# An antibody Fv against a Metarhizium double-psi barrel

The target is an RlpA-like double-psi beta-barrel domain-containing protein from Metarhizium, and the sequence here may be one domain of it.

Target sequence: MYSITTAVAAILALTLTAKAQTISGQFTHYDIGLVACGETHDNTEMVAAISKDRFGPSTTLCGRKLRIHYEDKSAEVTIVDSCQDCSSSSLDLSPAAFTALVGSHEPGRVDGTWEFI

Starting Fv: VH: DVQLQESGPSLVKPSQTLSLTCSVTGDSIRYNSWSWIRKFPGNRLEYMGYVRNIRRFFYNPSLKSRISITRDTSKNQYYLDLNSVTTEDTATYYCANGSLDYWGQGTLVTVSA VL: DIVLTQSPATLSVTPGNSVSLSCRASQSVGDDLHWYQQKSHESPRLLIKYASRRASGIPSRFRGRGRGTRFRLSINSVETEDFGMYFCQQHDDWLRTFGGGTKLEIK

In silico complex, binder last:
Amino acid sequence: MYSITTAVAAILALTLTAKAQTISGQFTHYDIGLVACGETHDNTEMVAAISKDRFGPSTTLCGRKLRIHYEDKSAEVTIVDSCQDCSSSSLDLSPAAFTALVGSHEPGRVDGTWEFI
Amino acid sequence: DVQLQESGPSLVKPSQTLSLTCSVTGDSIRYNSWSWIRKFPGNRLEYMGYVRNIRRFFYNPSLKSRISITRDTSKNQYYLDLNSVTTEDTATYYCANGSLDYWGQGTLVTVSA
Amino acid sequence: DIVLTQSPATLSVTPGNSVSLSCRASQSVGDDLHWYQQKSHESPRLLIKYASRRASGIPSRFRGRGRGTRFRLSINSVETEDFGMYFCQQHDDWLRTFGGGTKLEIK
Repeated sequence: MYSITTAVAAILALTLTAKAQTISGQFTHYDIGLVACGETHDNTEMVAAISKDRFGPSTTLCGRKLRIHYEDKSAEVTIVDSCQDCSSSSLDLSPAAFTALVGSHEPGRVDGTWEFI
Repeated sequence: DVQLQESGPSLVKPSQTLSLTCSVTGDSIRYNSWSWIRKFPGNRLEYMGYVRNIRRFFYNPSLKSRISITRDTSKNQYYLDLNSVTTEDTATYYCANGSLDYWGQGTLVTVSA
Repeated sequence: DIVLTQSPATLSVTPGNSVSLSCRASQSVGDDLHWYQQKSHESPRLLIKYASRRASGIPSRFRGRGRGTRFRLSINSVETEDFGMYFCQQHDDWLRTFGGGTKLEIK
């Protein structure tokens, strides 16, 4: 349990205690348009929806960045939307973000990890 | 205040397609996802699936290729089609939003000859 | 599929007494476990979301707790309007599933 935390602390000596926790969940993808944060985005942008539970009733998380991981790949995405069908550990990614991580849209969902940055 | 209302036939013959409509008021179905759930005799609930848009949907594997959930954003309605029904599909069908905190009142669909 | 096992199947109680309903998951669901009430001829009504958070308008006598595979719904001082079916539901992104339900009935 704690050996991974120790290794991260040793590598990132400049960062104190990481308040960011790695979250294990699922990634899906959807067509982007007008989103909960009130802007219009498109499928080529690196953006995501976070669960309704985490997004909350306000736009506090709008613009917040996440690091997402799948196998040996990672990427950064910006929260722009709320996802009602997502569990609290899952993200709904733009097509660009999903493809950057997974390589195609053929899988409807994959297991991965992510954290706030 | 979000309200959902199921409509459609109450009786369907075996091998036919069960088709239901969910009409939504108080929110636009253009955004987020919209679900179908059913409750069998004996109080067993089954999540059937959701639709968000043409690229993003989910269908319960137990329904395989028999299920289709679609929407018409101009009417603010979404639909359930369940093909090749049998008497085992007799249930009360509910529409609900994606987070399952708003449900329709349910409609009983009986499958019998 | 994640199987949710609810117990007991039926719980008879005199109004004013307190009860506890159990839901056990076949694998960990973290806190993504939700509770619904369904009275006769009504739609399911969300009571508790994310194991312990009461939904809007839900009386404080309803309390949820648990994490991982074991969850409980407590009703302190059961009222006559509380009788009906109670279902747990997990929000796994593969497939949401419901427990078989606990019927809460008057003793």

The site centers on a target loop running from Gln84 to Ser88. Around it lie strands carrying Thr28, Asp81 and Asp92, loops carrying Tyr30, Asp31, Leu34 and Arg109, and a helix carrying Lys52 and Asp53. Binder residues are marked VH or VL, and unmarked ones belong to the target. Numbering is sequential along each chain rather than following an antibody scheme.

All structures and binding changes here are computed, and none is measured in the lab. Each mutant is built on the running best and compared with it.

## Around the central loop

The first mutant, VL aspartate 32 to glutamine, is predicted to weaken binding greatly. The aspartate only grazes Ser87 and Ser88, yet with glutamine the Fv cannot be placed reliably. Such light contacts do not explain the loss.

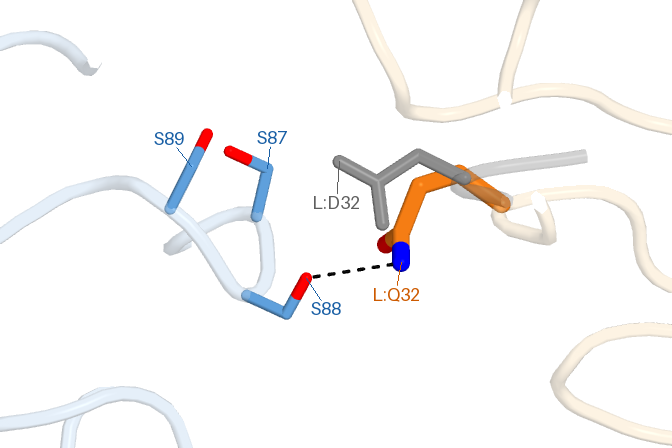
VL aspartate 32 to glutamine beside Ser87, Ser88 and Ser89, with the old side chain gray, the new one orange and target residues blue. Here and below, any dashes link polar atoms that lie close in one sampled model; the text goes by what most predictions agree on, which may be fewer bonds.

For VH asparagine 32 to threonine with VL histidine 91 to methionine, the predicted effect is strongly negative. The original residues hydrogen-bond to the backbone of Gln84 and Asp85, respectively. The mutant's binding mode is uncertain. Losing hold of the loop's main chain could be the cause, but the substitutions cannot be judged separately.

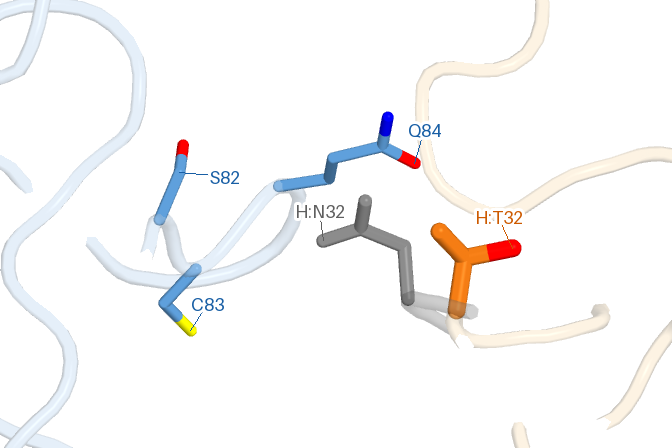
VH asparagine 32 to threonine near Ser82, Cys83 and Gln84.

Combining VH aspartate 101 to tyrosine with VL tyrosine 50 to threonine is expected to reduce affinity. VH Asp101 forms a salt bridge with Lys52, while VL Tyr50 rests against Asp53 and Ser88. The mutant gives up both the charge and the ring, and no dependable complex emerges to show which matters.

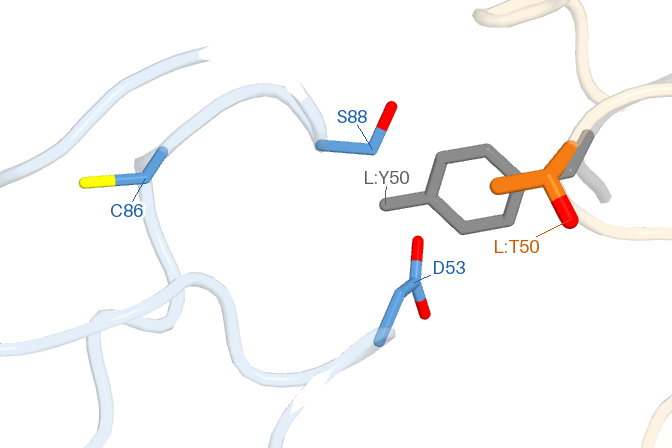
VL tyrosine 50 to threonine near Asp53, Cys86 and Ser88.

VL arginine 96 to lysine is disfavored by the calculation. The arginine just reaches Asp85 and lysine keeps its charge, so the contacts offer little reason why the model no longer settles on an orientation. The starting design remains the running best.

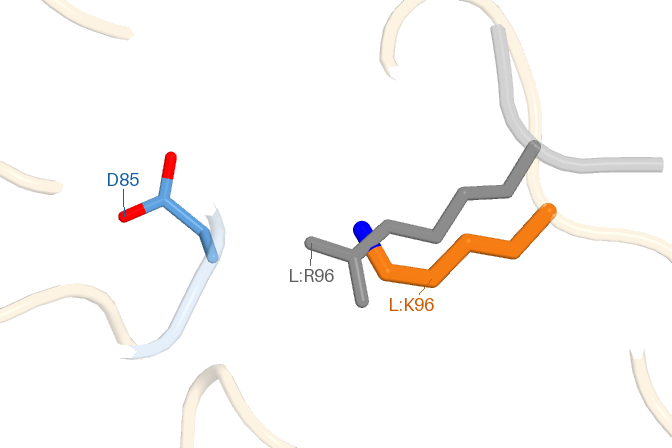
VL arginine 96 to lysine beside Asp85.

## The rim and the approach to Asp85

A mutant with VH tyrosine 31 to isoleucine, VL tyrosine 50 to asparagine and VL tryptophan 94 to tyrosine is predicted to strengthen binding. VH Ile31 extends a hydrophobic contact from Leu34 to Val35 and Ala36. VL Asn50 hydrogen-bonds to Asp53, where the ring merely packed, while VL Tyr94 lacks the tryptophan's steady contact with Arg109. No single substitution can take the credit, and all three enter the running best.

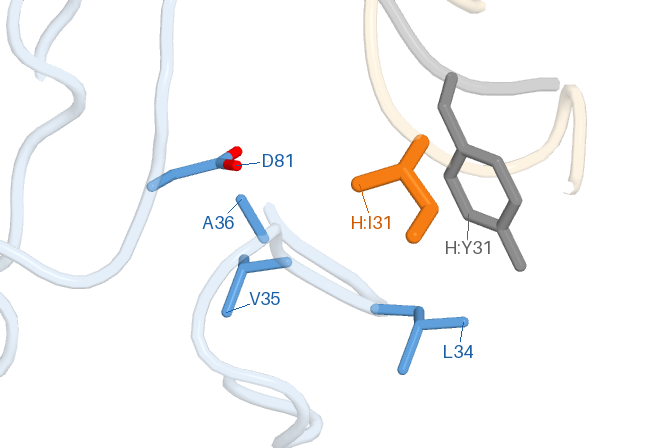
VH tyrosine 31 to isoleucine near Leu34, Val35 and Ala36.

VH tyrosine 50 to threonine is expected to enhance affinity and is carried forward. Threonine still touches Asp85 but gives up the tyrosine's hydrogen bond to it. Meanwhile VH Arg55 gains contact with His29 and Tyr30, and VH Ile31 leaves Val35 and Ala36. The smaller side chain may let CDR-H2 seat better, outweighing the lost bond.

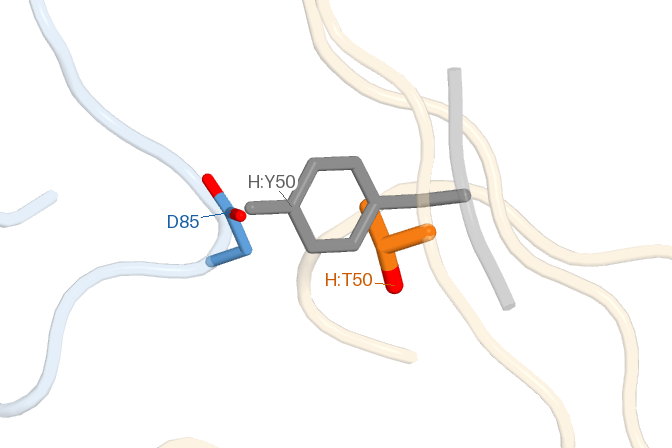
VH tyrosine 50 to threonine beside Asp85.

The predicted effect of VL asparagine 50 to lysine with VL tyrosine 94 to leucine is negative. Lysine trades the hydrogen bond to Asp53 for a salt bridge and also bonds to Ser88. Leucine touches Gln26 as well as Arg109, which the tyrosine reaches in the running best. The added contacts do not account for the result, although an exposed salt bridge often barely repays the cost of shedding water.

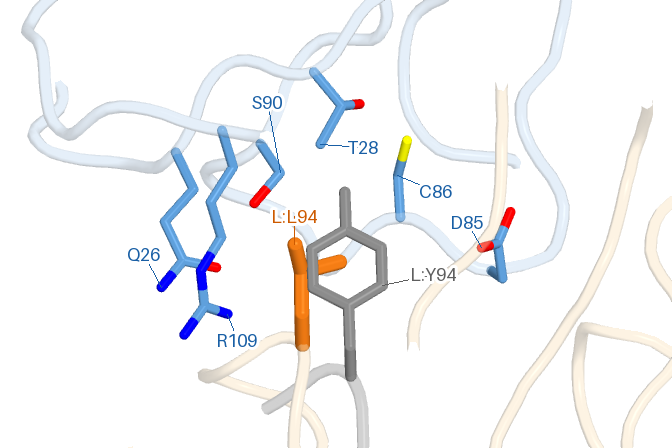
VL tyrosine 94 to leucine near Gln26, Thr28 and Arg109.

## The VH loops

VH arginine 56 to lysine is predicted to weaken binding. Arginine lies against Tyr30, hydrogen-bonds to Thr28 and forms salt bridges with both Asp85 and Asp92. Lysine keeps most of this and adds a bond to the His29 backbone, but loses Asp85. A broad guanidinium group probably spans the carboxylates better than a compact amine can.

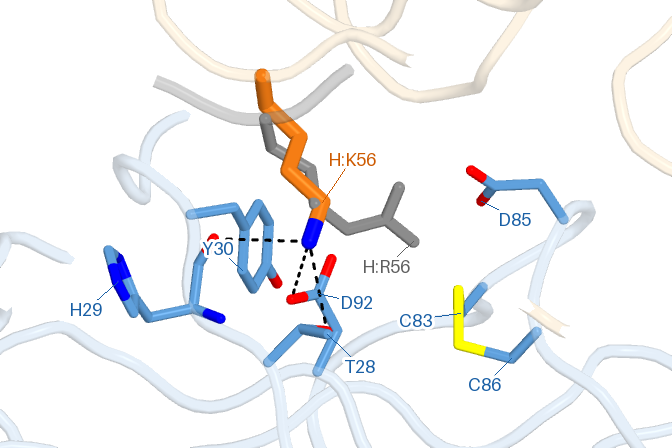
VH arginine 56 to lysine among Thr28, Tyr30, Asp85 and Asp92.

With VH serine 99 to alanine, predicted binding is essentially unchanged, and serine stays. The hydrogen bond to Lys52 disappears, but alanine still lies against Gln84 and makes a backbone hydrogen bond with it. The hydroxyl appears dispensable here.

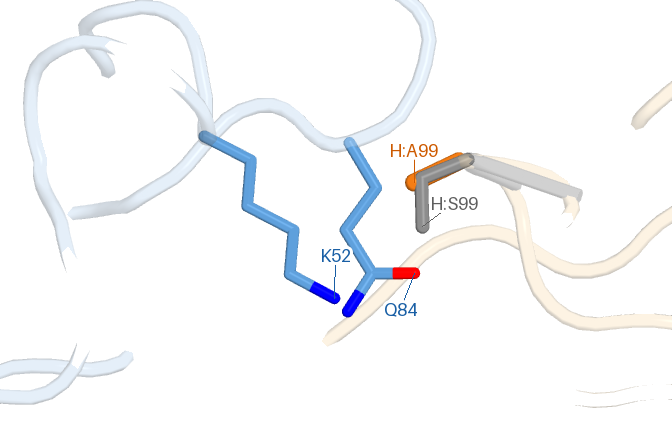
VH serine 99 to alanine near Lys52 and Gln84.

VH isoleucine 31 to serine is likewise neutral in the calculation and is not kept. Contact with Leu34 goes, while VH Asn32 gains a hydrogen bond to Gln84. The hydrophobic contact seems either minor or easily compensated.

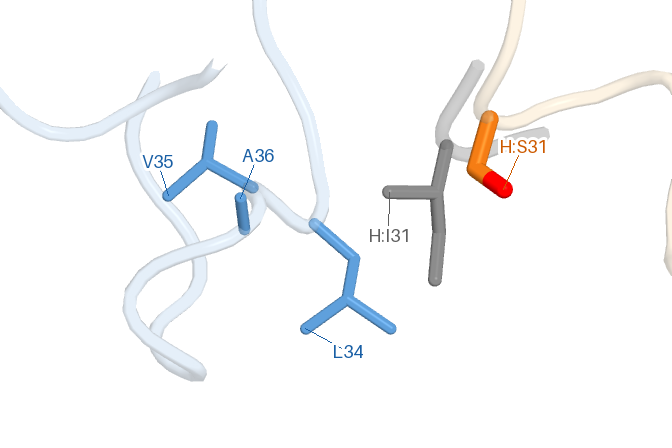
VH isoleucine 31 to serine near Leu34, Val35 and Ala36.

Together, VH threonine 50 to tyrosine and VH serine 99 to glycine are expected to reduce affinity. Tyrosine restores the hydrogen bond to Asp85. Glycine bonds to Gln84 through its backbone, but loses serine's packing there and its bond to Lys52. The result fits the earlier preference for VH Thr50, though glycine's flexibility may contribute.

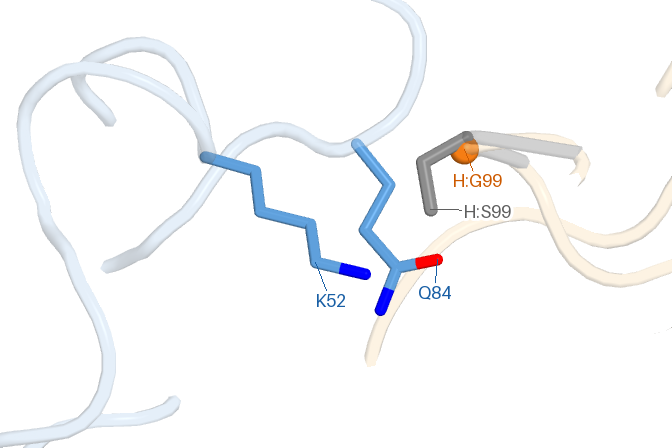
VH serine 99 to glycine near Lys52 and Gln84.

The calculation strongly disfavors VH serine 33 to asparagine with VH aspartate 101 to serine. The original residues supply a hydrogen bond to Asp85 and the salt bridge to Lys52, and the mutant yields no trustworthy complex. This is another predicted loss involving VH Asp101, but again with a companion substitution that could be responsible.

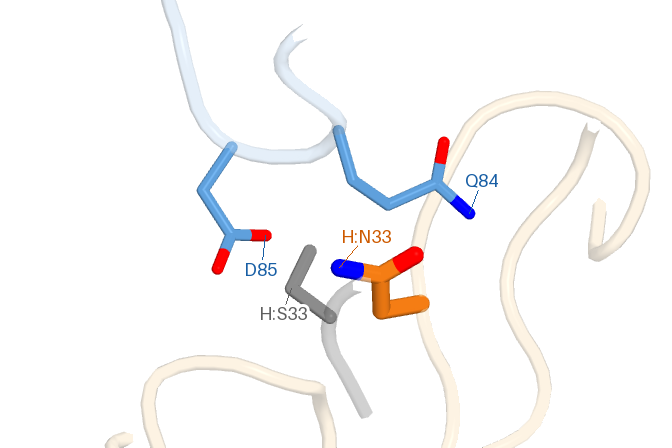
VH serine 33 to asparagine beside Gln84 and Asp85.

## CDR-L3 and CDR-H2

VH isoleucine 54 to lysine with VL histidine 91 to phenylalanine is favored by the calculation, and both join the running best. The isoleucine only brushes Asp31, and lysine finds no lasting partner. Phenylalanine leaves the histidine's contacts with Asp85 to lie against Ser87, while VL Arg96 takes over hydrogen bonding to the Asp85 backbone. That rearrangement may be the benefit, but so may extra positive charge near an acidic surface.

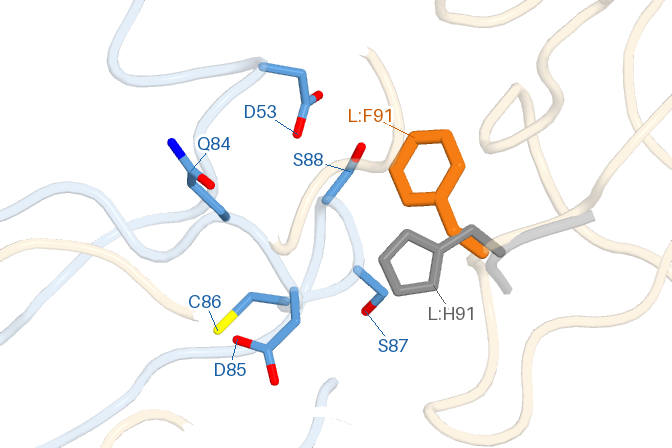
VL histidine 91 to phenylalanine near Asp85, Cys86 and Ser87.

VL aspartate 92 to histidine leaves expected affinity about the same and is not adopted. Either side chain only skims Ser87, consistent with a peripheral position.

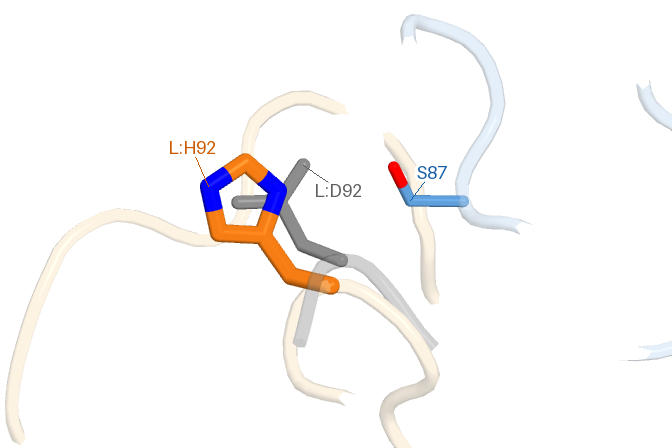
VL aspartate 92 to histidine beside Ser87.

For VH arginine 56 to glutamine, the predicted effect is large and negative. Glutamine keeps only the contact with Tyr30, losing the bond to Thr28 and the salt bridges to Asp85 and Asp92. Nearby, VH Asn53 lets go of Asp31. Taken with the lysine mutant, this suggests that both positive charge and arginine's shape matter.

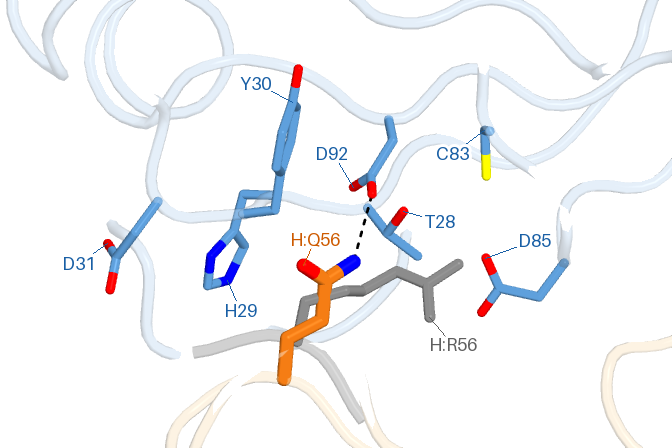
VH arginine 56 to glutamine among Thr28, Tyr30, Asp85 and Asp92.

The combination of VH isoleucine 31 to tyrosine, VH serine 99 to alanine and VL tyrosine 94 to isoleucine is predicted to weaken binding. VH Tyr31 still meets Leu34, and VH Ala99 stays against Lys52 and Gln84 without the bond to Lys52. VL Ile94 retains Arg109 but loses the tyrosine's contacts with Gln26 and Thr28. Since the alanine was neutral earlier, suspicion falls on the other substitutions, though neither is isolated.

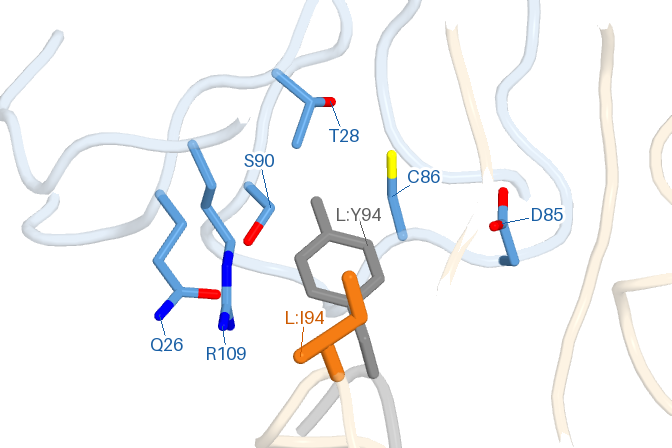
VL tyrosine 94 to isoleucine near Gln26, Thr28 and Arg109.

VL arginine 96 to lysine, tried in this background, is expected to enhance affinity and is kept. Both side chains lie against Asp85 and hydrogen-bond to its backbone, but with lysine VL Asp32 gains contact with Ser88. The same substitution was disfavored in the starting design, where VL His91 held that backbone bond. The changed surroundings may suit a slimmer side chain, though the contacts leave the reversal largely unexplained.

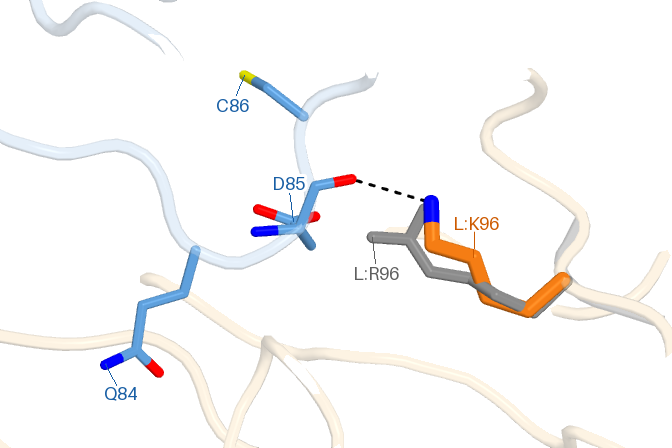
VL arginine 96 to lysine near Gln84, Asp85 and Cys86.

## What the target wants

That last mutant is the best overall, with a confidently modelled interface and far stronger predicted binding than the start. Its substitutions give VH Ile31, Thr50 and Lys54, and VL Asn50, Phe91, Tyr94 and Lys96.

Final Fv: VH: DVQLQESGPSLVKPSQTLSLTCSVTGDSIRINSWSWIRKFPGNRLEYMGTVRNKRRFFYNPSLKSRISITRDTSKNQYYLDLNSVTTEDTATYYCANGSLDYWGQGTLVTVSA VL: DIVLTQSPATLSVTPGNSVSLSCRASQSVGDDLHWYQQKSHESPRLLIKNASRRASGIPSRFRGRGRGTRFRLSINSVETEDFGMYFCQQFDDYLKTFGGGTKLEIK

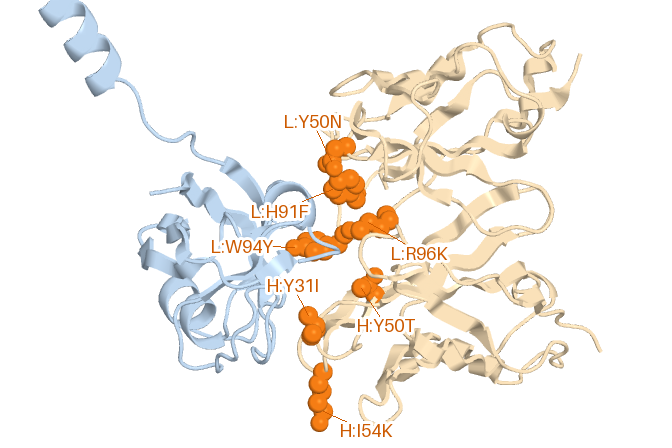
The final complex, with the target pale blue, the binder pale orange and side chains that differ from the start shown as orange spheres.

The predictions favor a basic CDR-H2 against the target's aspartates. The clearest requirement is arginine at VH 56, spanning Asp85 and Asp92 beside Tyr30. VH Arg52 and VH Arg55 pair with Asp81 and Asp31, although neither is tested by substitution.

Around the central loop, the calculation prefers small threonine to tyrosine at VH 50, and lysine at VL 96 in the final setting, with VL Phe91 against Ser87. Toward the rim, the favored design has VH Asp101 paired with Lys52, a neutral hydrogen-bond donor at VL 50 for Asp53, and an aromatic ring at VL 94 across Gln26, Thr28 and Arg109. These rim choices rest on combined substitutions and are less certain. VH 31 tolerates serine, VH 99 alanine and VL 92 histidine.

The predictions argue against replacing VH Arg56, putting glutamine at VL 32, or assuming that an added hydrogen bond or salt bridge will help. They also favor rechecking a rejected substitution once its neighbors have changed.